# Nanobody designs against a Maricaulis STAS/SEC14 domain-containing protein

Target, a STAS/SEC14 domain-containing protein from Maricaulis: MEGVDMRIHGSVLEIRTEGERTHANGSSAANTFESFLLAMDPPGVLFDIRGAHYVFSDLEWQERARSLARMCQGRLMTVVDREDQSEQTRAVLDIHTERGGRGRAFRSRAKALEWMRDMLAQA

Starting nanobody, numbered sequentially along the chain: DVQLVESGGGLVQAGGSLGLSCAASGTIRMVLRTGWYRQAPGKQREMVATSNVFGKATYADSAKGRFTISRDNAKNTVYLQMNSLKPEDTAVYYCNYIEPQPGLGMKDYWGQGTQVTVSS

Backbone model:
């Protein structure tokens, strides 16, 4: 799947998305991500979206945000974003938090990873 | 180029125990998940136990409390300890490894299987 990479940092699965993301290629990516997530079953997921440019309507983005939150339910979530992506990030994290999840936004990948390590180390 | 070799199967009386092992040969850079599956004659292959890259084990309901999956990363080997065996555990047991591929792809590797037969 083009424009999507993964890395593992301790207990954290990092997903980095780059390039133009449309609703059409977003549906294919969501299926691939769900299969990968089921195989990995990570306790925490970091989404680095700073390299992505989403060409989604508000409705399409809300549907994607609900899907991502559902797939990550029960997992610690962070989003590493640019300032101009704050609405997109909030849509996902608000749903995740409303469902009892813990999640947070960061501008820095390193700070996100540090926070996740601390949170996942708490019993 | 990766080959998985299961061993440890055999014939055992109900209530007995068996330990299965699966050694991977060839080059695998990283394993996302490994597991044991089984297939009885005329039935579909079913999951028995899996262990992910983070060390979390998951068991089928039929295996919980009786079977234990474990790994030796230095030997690229995964084990299944089976206790309190029942005739319905009779099946060919297969090990499975999942390796990541570019773009969130996944590749499954399967062994050829080892027979477990539990007599009453």
């Amino acid at each position: 799947m083009e424009g999507v990479d993964m890395r593992i940092h301790g207990s954290v699965l990092e997903i980095r998305t780059e390039g133009e993301r449309t609703h059409a290629n977003g549906s294919s990516a969501a299926n691939t991500f769900e299969s990968f997530l089921l195989a990995m079953d990570p306790p925490g997921v970091l989404f680095d979206i700073r390299g992505a440019h989403y060409v989604f309507s508000d409705l399409e983005w809300q549907e994607r945000a609900r899907s991502l939150a559902r797939m990550c339910q029960g997992r610690l979530m962070t989003v590493v974003d640019r300032e101009d992506q704050s609405e997109q990030t909030r849509a996902v994290l608000d749903i995740h938090t409303e469902r009892g999840g813990r999640g947070r936004a960061f501008r820095s990948r390193a700070k996100a990873l540090e926070w996740m390590r601390d949170m996942l180390a708490q019993a | 180029d990766v080959q998985l070799v299961e061993s440890g199967g055999g014939l055992v009386q109900a209530g007995g125990s068996l330990g299965l092992s699966c050694a991977a040969s060839g080059t695998i850079r990283m394993v996302l998940r490994t597991g044991w599956y089984r297939q009885a004659p005329g039935k579909q292959r079913e999951m028995v136990a899996t262990s992910n890259v983070f060390g979390k084990a998951t068991y089928a309901d039929s295996a919980k409390g009786r079977f234990t999956i474990s790994r030796d990363n230095a030997k690229n080997t995964v084990y299944l300890q089976m206790n309190s065996l029942k005739p319905e555990d009779t099946a060919v047991y297969y090990c499975n490894y999942i390796e990541p591929q570019p773009g969130l792809g996944m590749k499954d590797y399967w062994g050829q299987g080892t027979q477990v037969t539990v007599s009453s």

All structures and binding effects described here are computed, not measured in a laboratory.

## Design 1: R29H, M106I

The binder's R29, in CDR1, has no steady target contact, while M106, in CDR3, lies against the target's helical S35, F36 and A39. In this binder, the two swaps are predicted to boost binding, and they become part of the running best.

H29 also stays clear of the target, and I106 touches only F36. Binder L32 and I98 now reach target A39, while V53 and F54 lose target I8. The compact isoleucine may let its neighbours settle onto the helix, though neither swap is tested alone.

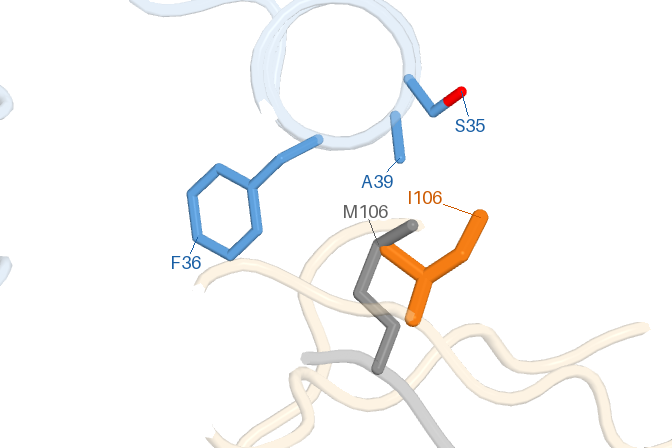
M106I beside target S35, F36 and A39, with the old side chain gray, the new one orange and target residues blue. Dashes in these pictures mark polar contacts in a single prediction; the discussion ignores those that don't recur across predictions.

## Design 2: L32D, N52T, L104I, I106Y

Binder L32 covers target F36, A39 and M40, and N52 hydrogen-bonds to the backbone of M40 and D41. Binder L104 nestles among target V4, M6, I15, F33 and F36, and I106 meets F36. After these swaps, the binder is predicted to hold on far more loosely than the running best does.

No reliable binding arrangement emerges. Aspartate's charge on a nonpolar patch is a plausible cause, and tyrosine may crowd the helix.

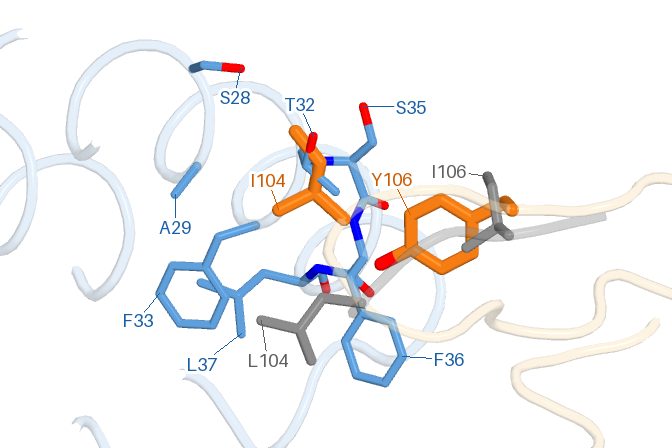
L104I and I106Y, laid onto the earlier design's pose, near target T32, F33, S35 and F36.

## Design 3: L32S, F54Q, L104I

Binder L32 and L104 share target F36, while F54, in CDR2, rests against target S11, M40, P42 and P43. When these swaps are introduced, the modelled complex is much weaker.

The binder's placement becomes uncertain. Serine and glutamine probably give up nonpolar burial at two sites at once.

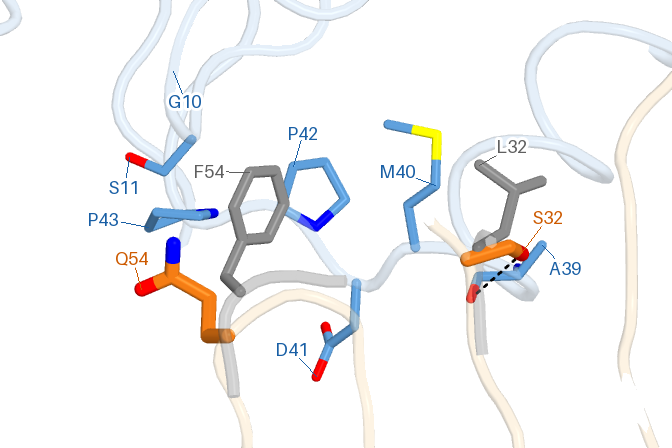
F54Q and L32S near target S11, A39, M40, P42 and P43.

## Design 4: F54Y, P100F, G105I

Binder F54 fills the site by target M40, P42 and P43. In CDR3, P100 touches target F36, and G105 grazes T32 and F36. These swaps are expected to leave the binder binding less tightly, so the running best stands.

Y54 keeps the ring's contacts and adds a hydrogen bond to the target's D41 backbone, but binder N52 loses its own bond there. F100 still meets F36, and I105 finds no steady partner. Binder L32 loses target M40 and L104 loses I15, suggesting that the added bulk disturbs the fit. An extra hydrogen bond need not be a net gain.

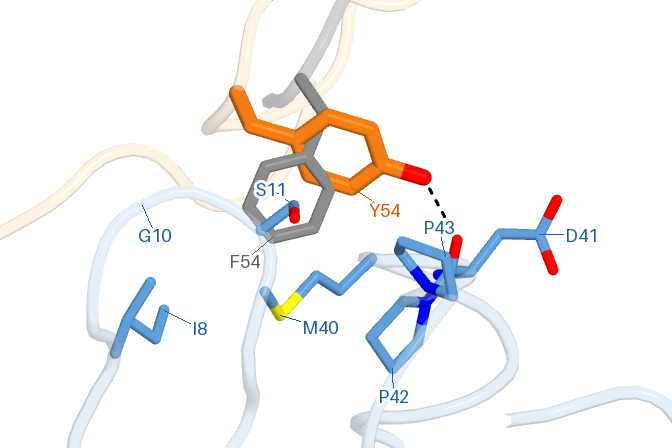
F54Y beside target S11, M40, D41, P42 and P43.

## Design 5: F54H, G103D, L104I

Binder F54 lies against the target's P42–P43 loop, G103 brushes target M1 and T32, and L104 sits between the target's strands and helix. Here the swaps sharply lower predicted binding.

No dependable pose remains. Histidine is smaller and more polar than phenylalanine, and aspartate may restrict a loop conformation that glycine allows. L104I recurs in these large losses, but always with other swaps, so its share is unknown.

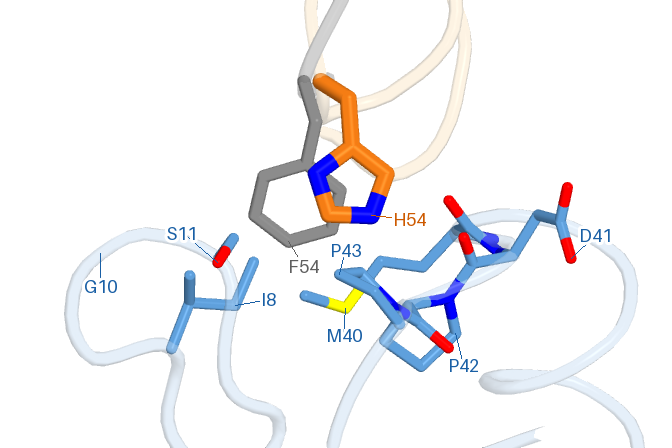
F54H near target I8, S11, M40, P42 and P43.

## Design 6: L32S, R33K, V53S, G103S

Binder L32 and V53 both touch target M40, and G103 skims M1 and T32. Binder R33 hydrogen-bonds to the target's L38 backbone and leans on A39. In this binder, the swaps are predicted to reduce binding greatly.

The model cannot place the binder with confidence. Serines at 32 and 53 probably strip nonpolar cover from M40. Lysine keeps arginine's charge but may not reproduce its reach and hydrogen-bond geometry.

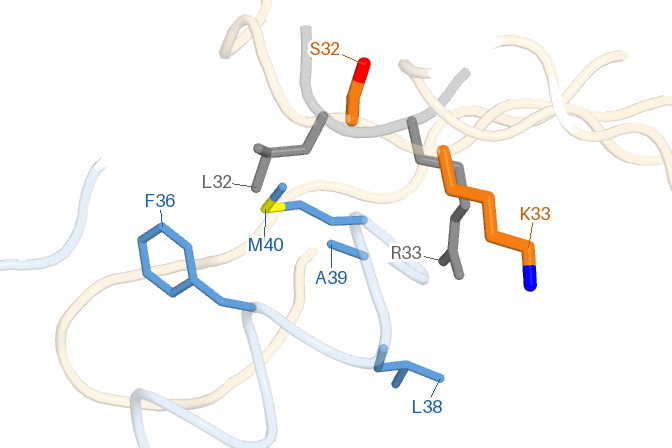
R33K and L32S near target F36, L38, A39 and M40.

## Design 7: L32K, R33K, F54V, L104F

Binder L32 and R33 hold the helix around target A39, F54 adjoins P42 and P43, and L104 reaches V4, M6, I15, F33 and F36. After these swaps, the predicted hold on the target is far looser than that of the running best.

No trustworthy pose is found. Lysine at 32 brings charge to a nonpolar surface, valine may underfill the site at 54, and phenylalanine may overfill the one at 104.

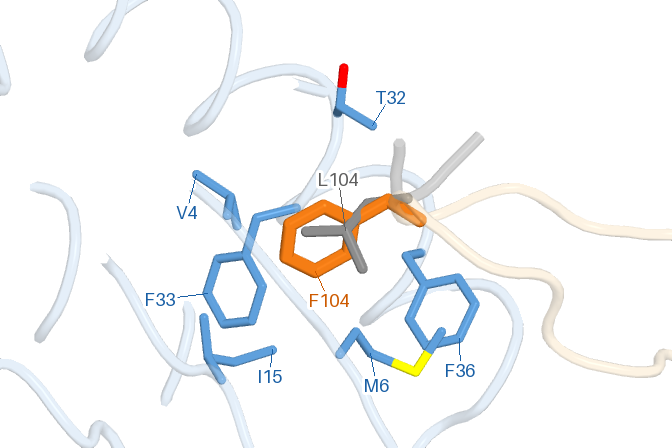
L104F among target V4, M6, I15, F33 and F36.

## Design 8: R33V, G103L, L104F, I106S

Binder R33 bonds to the target's L38 backbone, G103 lightly meets M1 and T32, and L104 and I106 both contact F36. When these swaps are introduced, the computed complex is far weaker.

Its geometry is unresolved. Valine's side chain cannot hydrogen-bond and serine offers F36 little nonpolar surface, so either could contribute, as could crowding at 103 and 104.

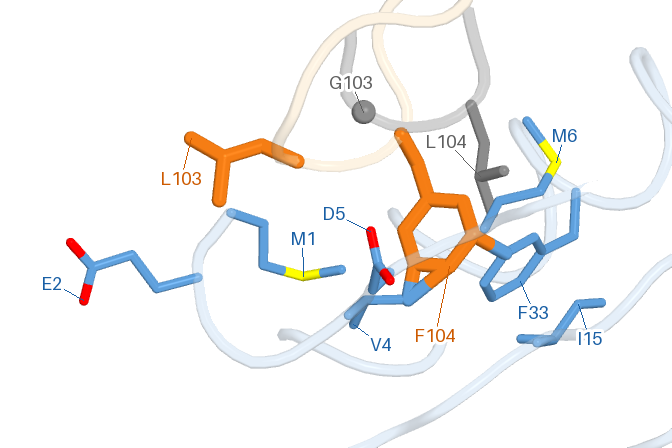
L104F and G103L near target M1, V4, M6, I15 and F33.

## Design 9: M30L, N52T, Q101L

Binder M30 contacts target I8, N52 bonds to the backbone of M40 and D41, and Q101 has no lasting partner. The swaps are expected to leave the binder binding less tightly, and they are not kept.

L30 retains I8, and L101 remains unengaged. T52 touches M40 but makes neither hydrogen bond. Binder V53 and F54 regain target I8 and K56 lies against D41, while L32 loses A39 and P100 loses F36. Those gains apparently do not repay the lost bonds and helix contacts.

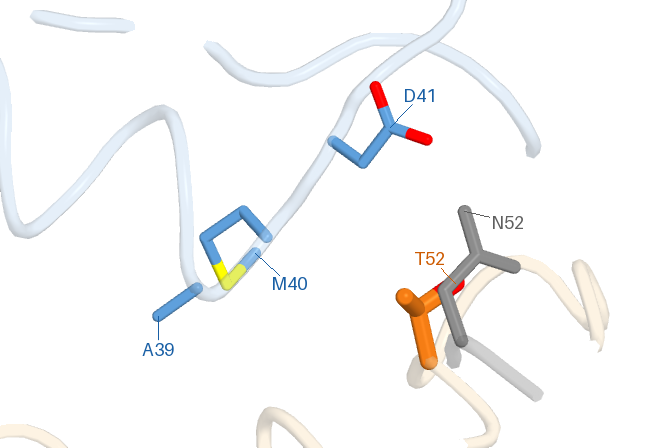
N52T beside target A39, M40 and D41.

## Design 10: N52T, V53I, E99M, G105R

Binder N52 bonds to the target's M40 and D41 backbone, and V53 touches M40. Binder E99 has no steady contact, and G105 grazes target T32 and F36. Here the swaps raise predicted binding, and all enter the running best.

This time T52 both touches M40 and keeps the bond to its backbone. I53 spans target I8 and M40, and F54 regains I8. M99 stays unengaged, and R105 only brushes F36. Binder M30, I98 and L104 lose their contacts with target I8, A39 and I15, respectively. Fuller CDR2 packing may explain the gain, but comparison with design 9 suggests that the effect of N52T depends on the accompanying swaps.

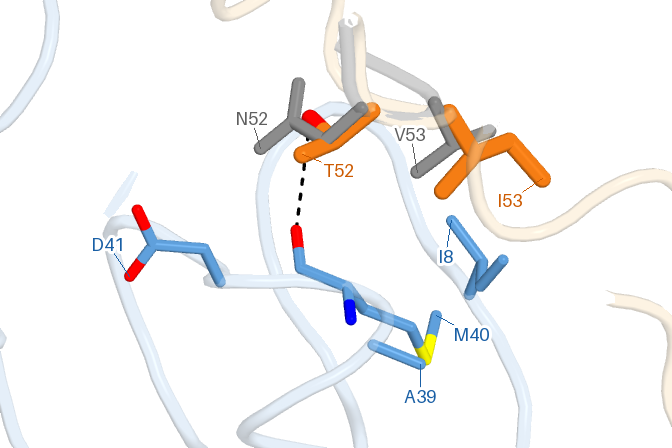
N52T and V53I beside target I8, A39, M40 and D41.

## Design 11: R33V, K56N, G103R, L104V

Binder R33 bonds to the target's L38 backbone, and K56 forms a salt bridge with D41. Binder G103 skims target M1, while L104 now rests on M1 and V4. In this binder, the swaps are predicted to reduce binding severely.

No convincing pose results. Removing the side chains behind both the hydrogen bond and the salt bridge is a likely cost, and valine shortens the reach at 104.

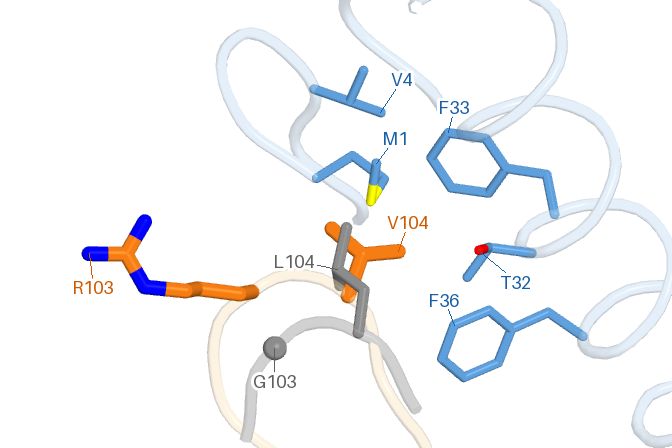
L104V and G103R near target M1, V4, T32, F33 and F36.

## Design 12: T52S, I106N

Binder T52 touches target M40 and bonds to its backbone, while I106 lies against S35 and F36. After these swaps, the binder is expected to hold on much more loosely than the running best does.

S52 loses the bond and only grazes target A39, M40 and D41. N106 gains a hydrogen bond to the S35 backbone but gives up the packing. Threonine's methyl group may help seat CDR2, and a polar bond seems a poor substitute for covering F36.

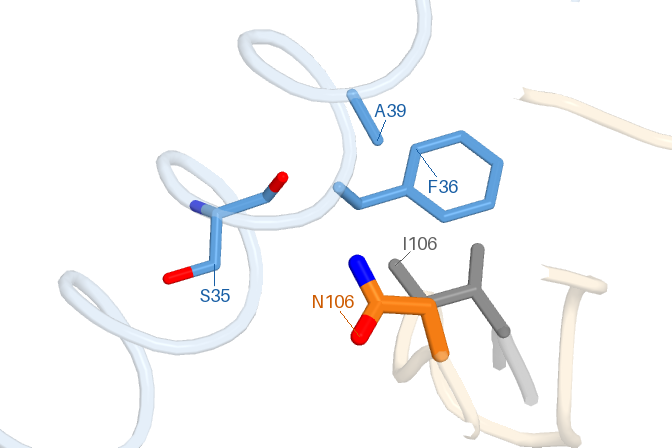
I106N beside target S35, F36 and A39.

## Design 13: R33K, I53R, G103F

Binder R33 engages target L38 and A39, I53 spans I8 and M40, and G103 just reaches M1. When these swaps are introduced, the predicted complex is much weaker.

The binder has no well-defined position. Arginine at 53 probably suits its nonpolar neighbours poorly, although losing R33 or the glycine could matter as much.

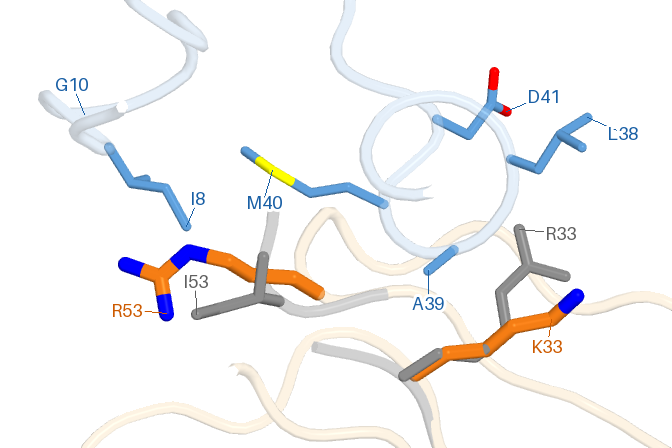
I53R and R33K near target I8, L38, A39 and M40.

## Design 14: M30L, P100A, D108E

Binder M30 now only brushes target I8, P100 contacts F36, and D108 has no steady partner. These swaps are expected to leave the binder binding more tightly, and they join the running best.

L30, A100 and E108 repeat their predecessors' contact pattern, so contacts do not explain the gain. Alanine might relax CDR3, but that is conjecture. M30L also appears in the weaker design 9.

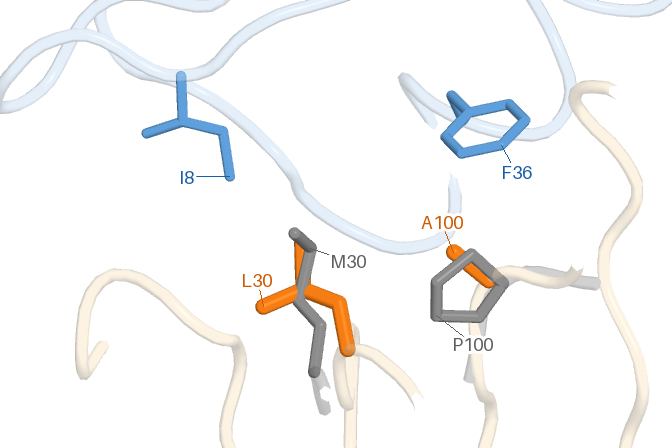
P100A and M30L beside target I8 and F36.

## Design 15: T52V, F54M, I106E

Binder T52 bonds to the target's M40 backbone, F54 contacts I8, S11, M40, P42 and P43, and I106 covers S35 and F36. Here the swaps lower predicted binding by a wide margin, and they are dropped.

The pose becomes unreliable. Valine lacks threonine's hydroxyl, methionine lacks the flat ring, and glutamate puts charge beside F36. Any of these could contribute.

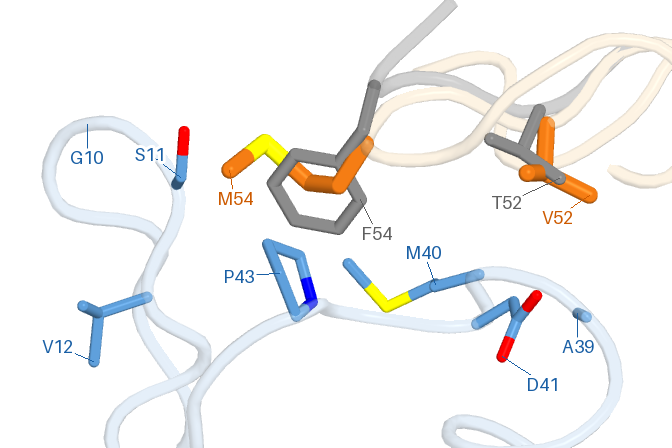
F54M and T52V, laid onto the earlier design's pose, near target S11, M40, D41 and P43.

## What the predictions favor

The best overall is design 14, which carries R29H, M30L, N52T, V53I, E99M, P100A, G105R, M106I and D108E. It has a confidently modelled interface and is predicted to bind far better than the starting nanobody.

Its sequence: DVQLVESGGGLVQAGGSLGLSCAASGTIHLVLRTGWYRQAPGKQREMVATSTIFGKATYADSAKGRFTISRDNAKNTVYLQMNSLKPEDTAVYYCNYIMAQPGLRIKEYWGQGTQVTVSS

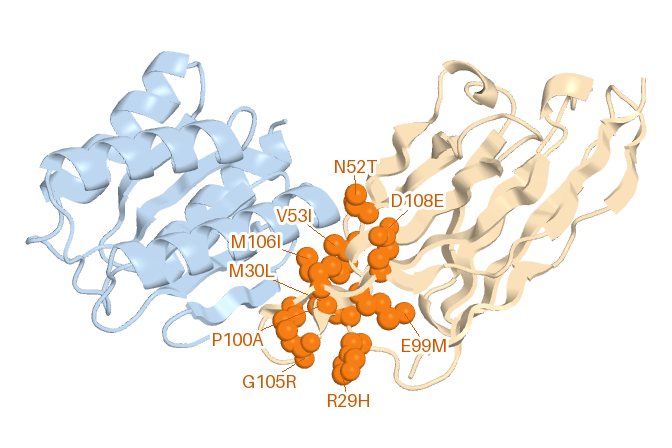
The final complex, with the target pale blue, the binder pale orange and side chains that differ from the start as orange spheres.

The predictions favor close nonpolar cover of target F36 and M40. Binder L32 spans both, while a small A100 and aliphatic I106 meet F36. Leucine at 104 links F36 to target M1, V4 and M6. In CDR2, isoleucine at 53 covers M40, and phenylalanine at 54 fits among target I8, S11, M40, P42 and P43.

Polar side chains are favored where they have specific partners: binder R33 for the target's L38 and A39 backbone, T52 for the M40 backbone, and K56 for the charge of D41.

The predictions argue against polar or charged replacements at binder positions 32, 53 and 106, and against trading packing for an extra hydrogen bond. Every design replacing R33, F54, G103 or L104 also fares worse. Because all swaps come in groups, these preferences are inferences from combinations, and no single position's contribution is established.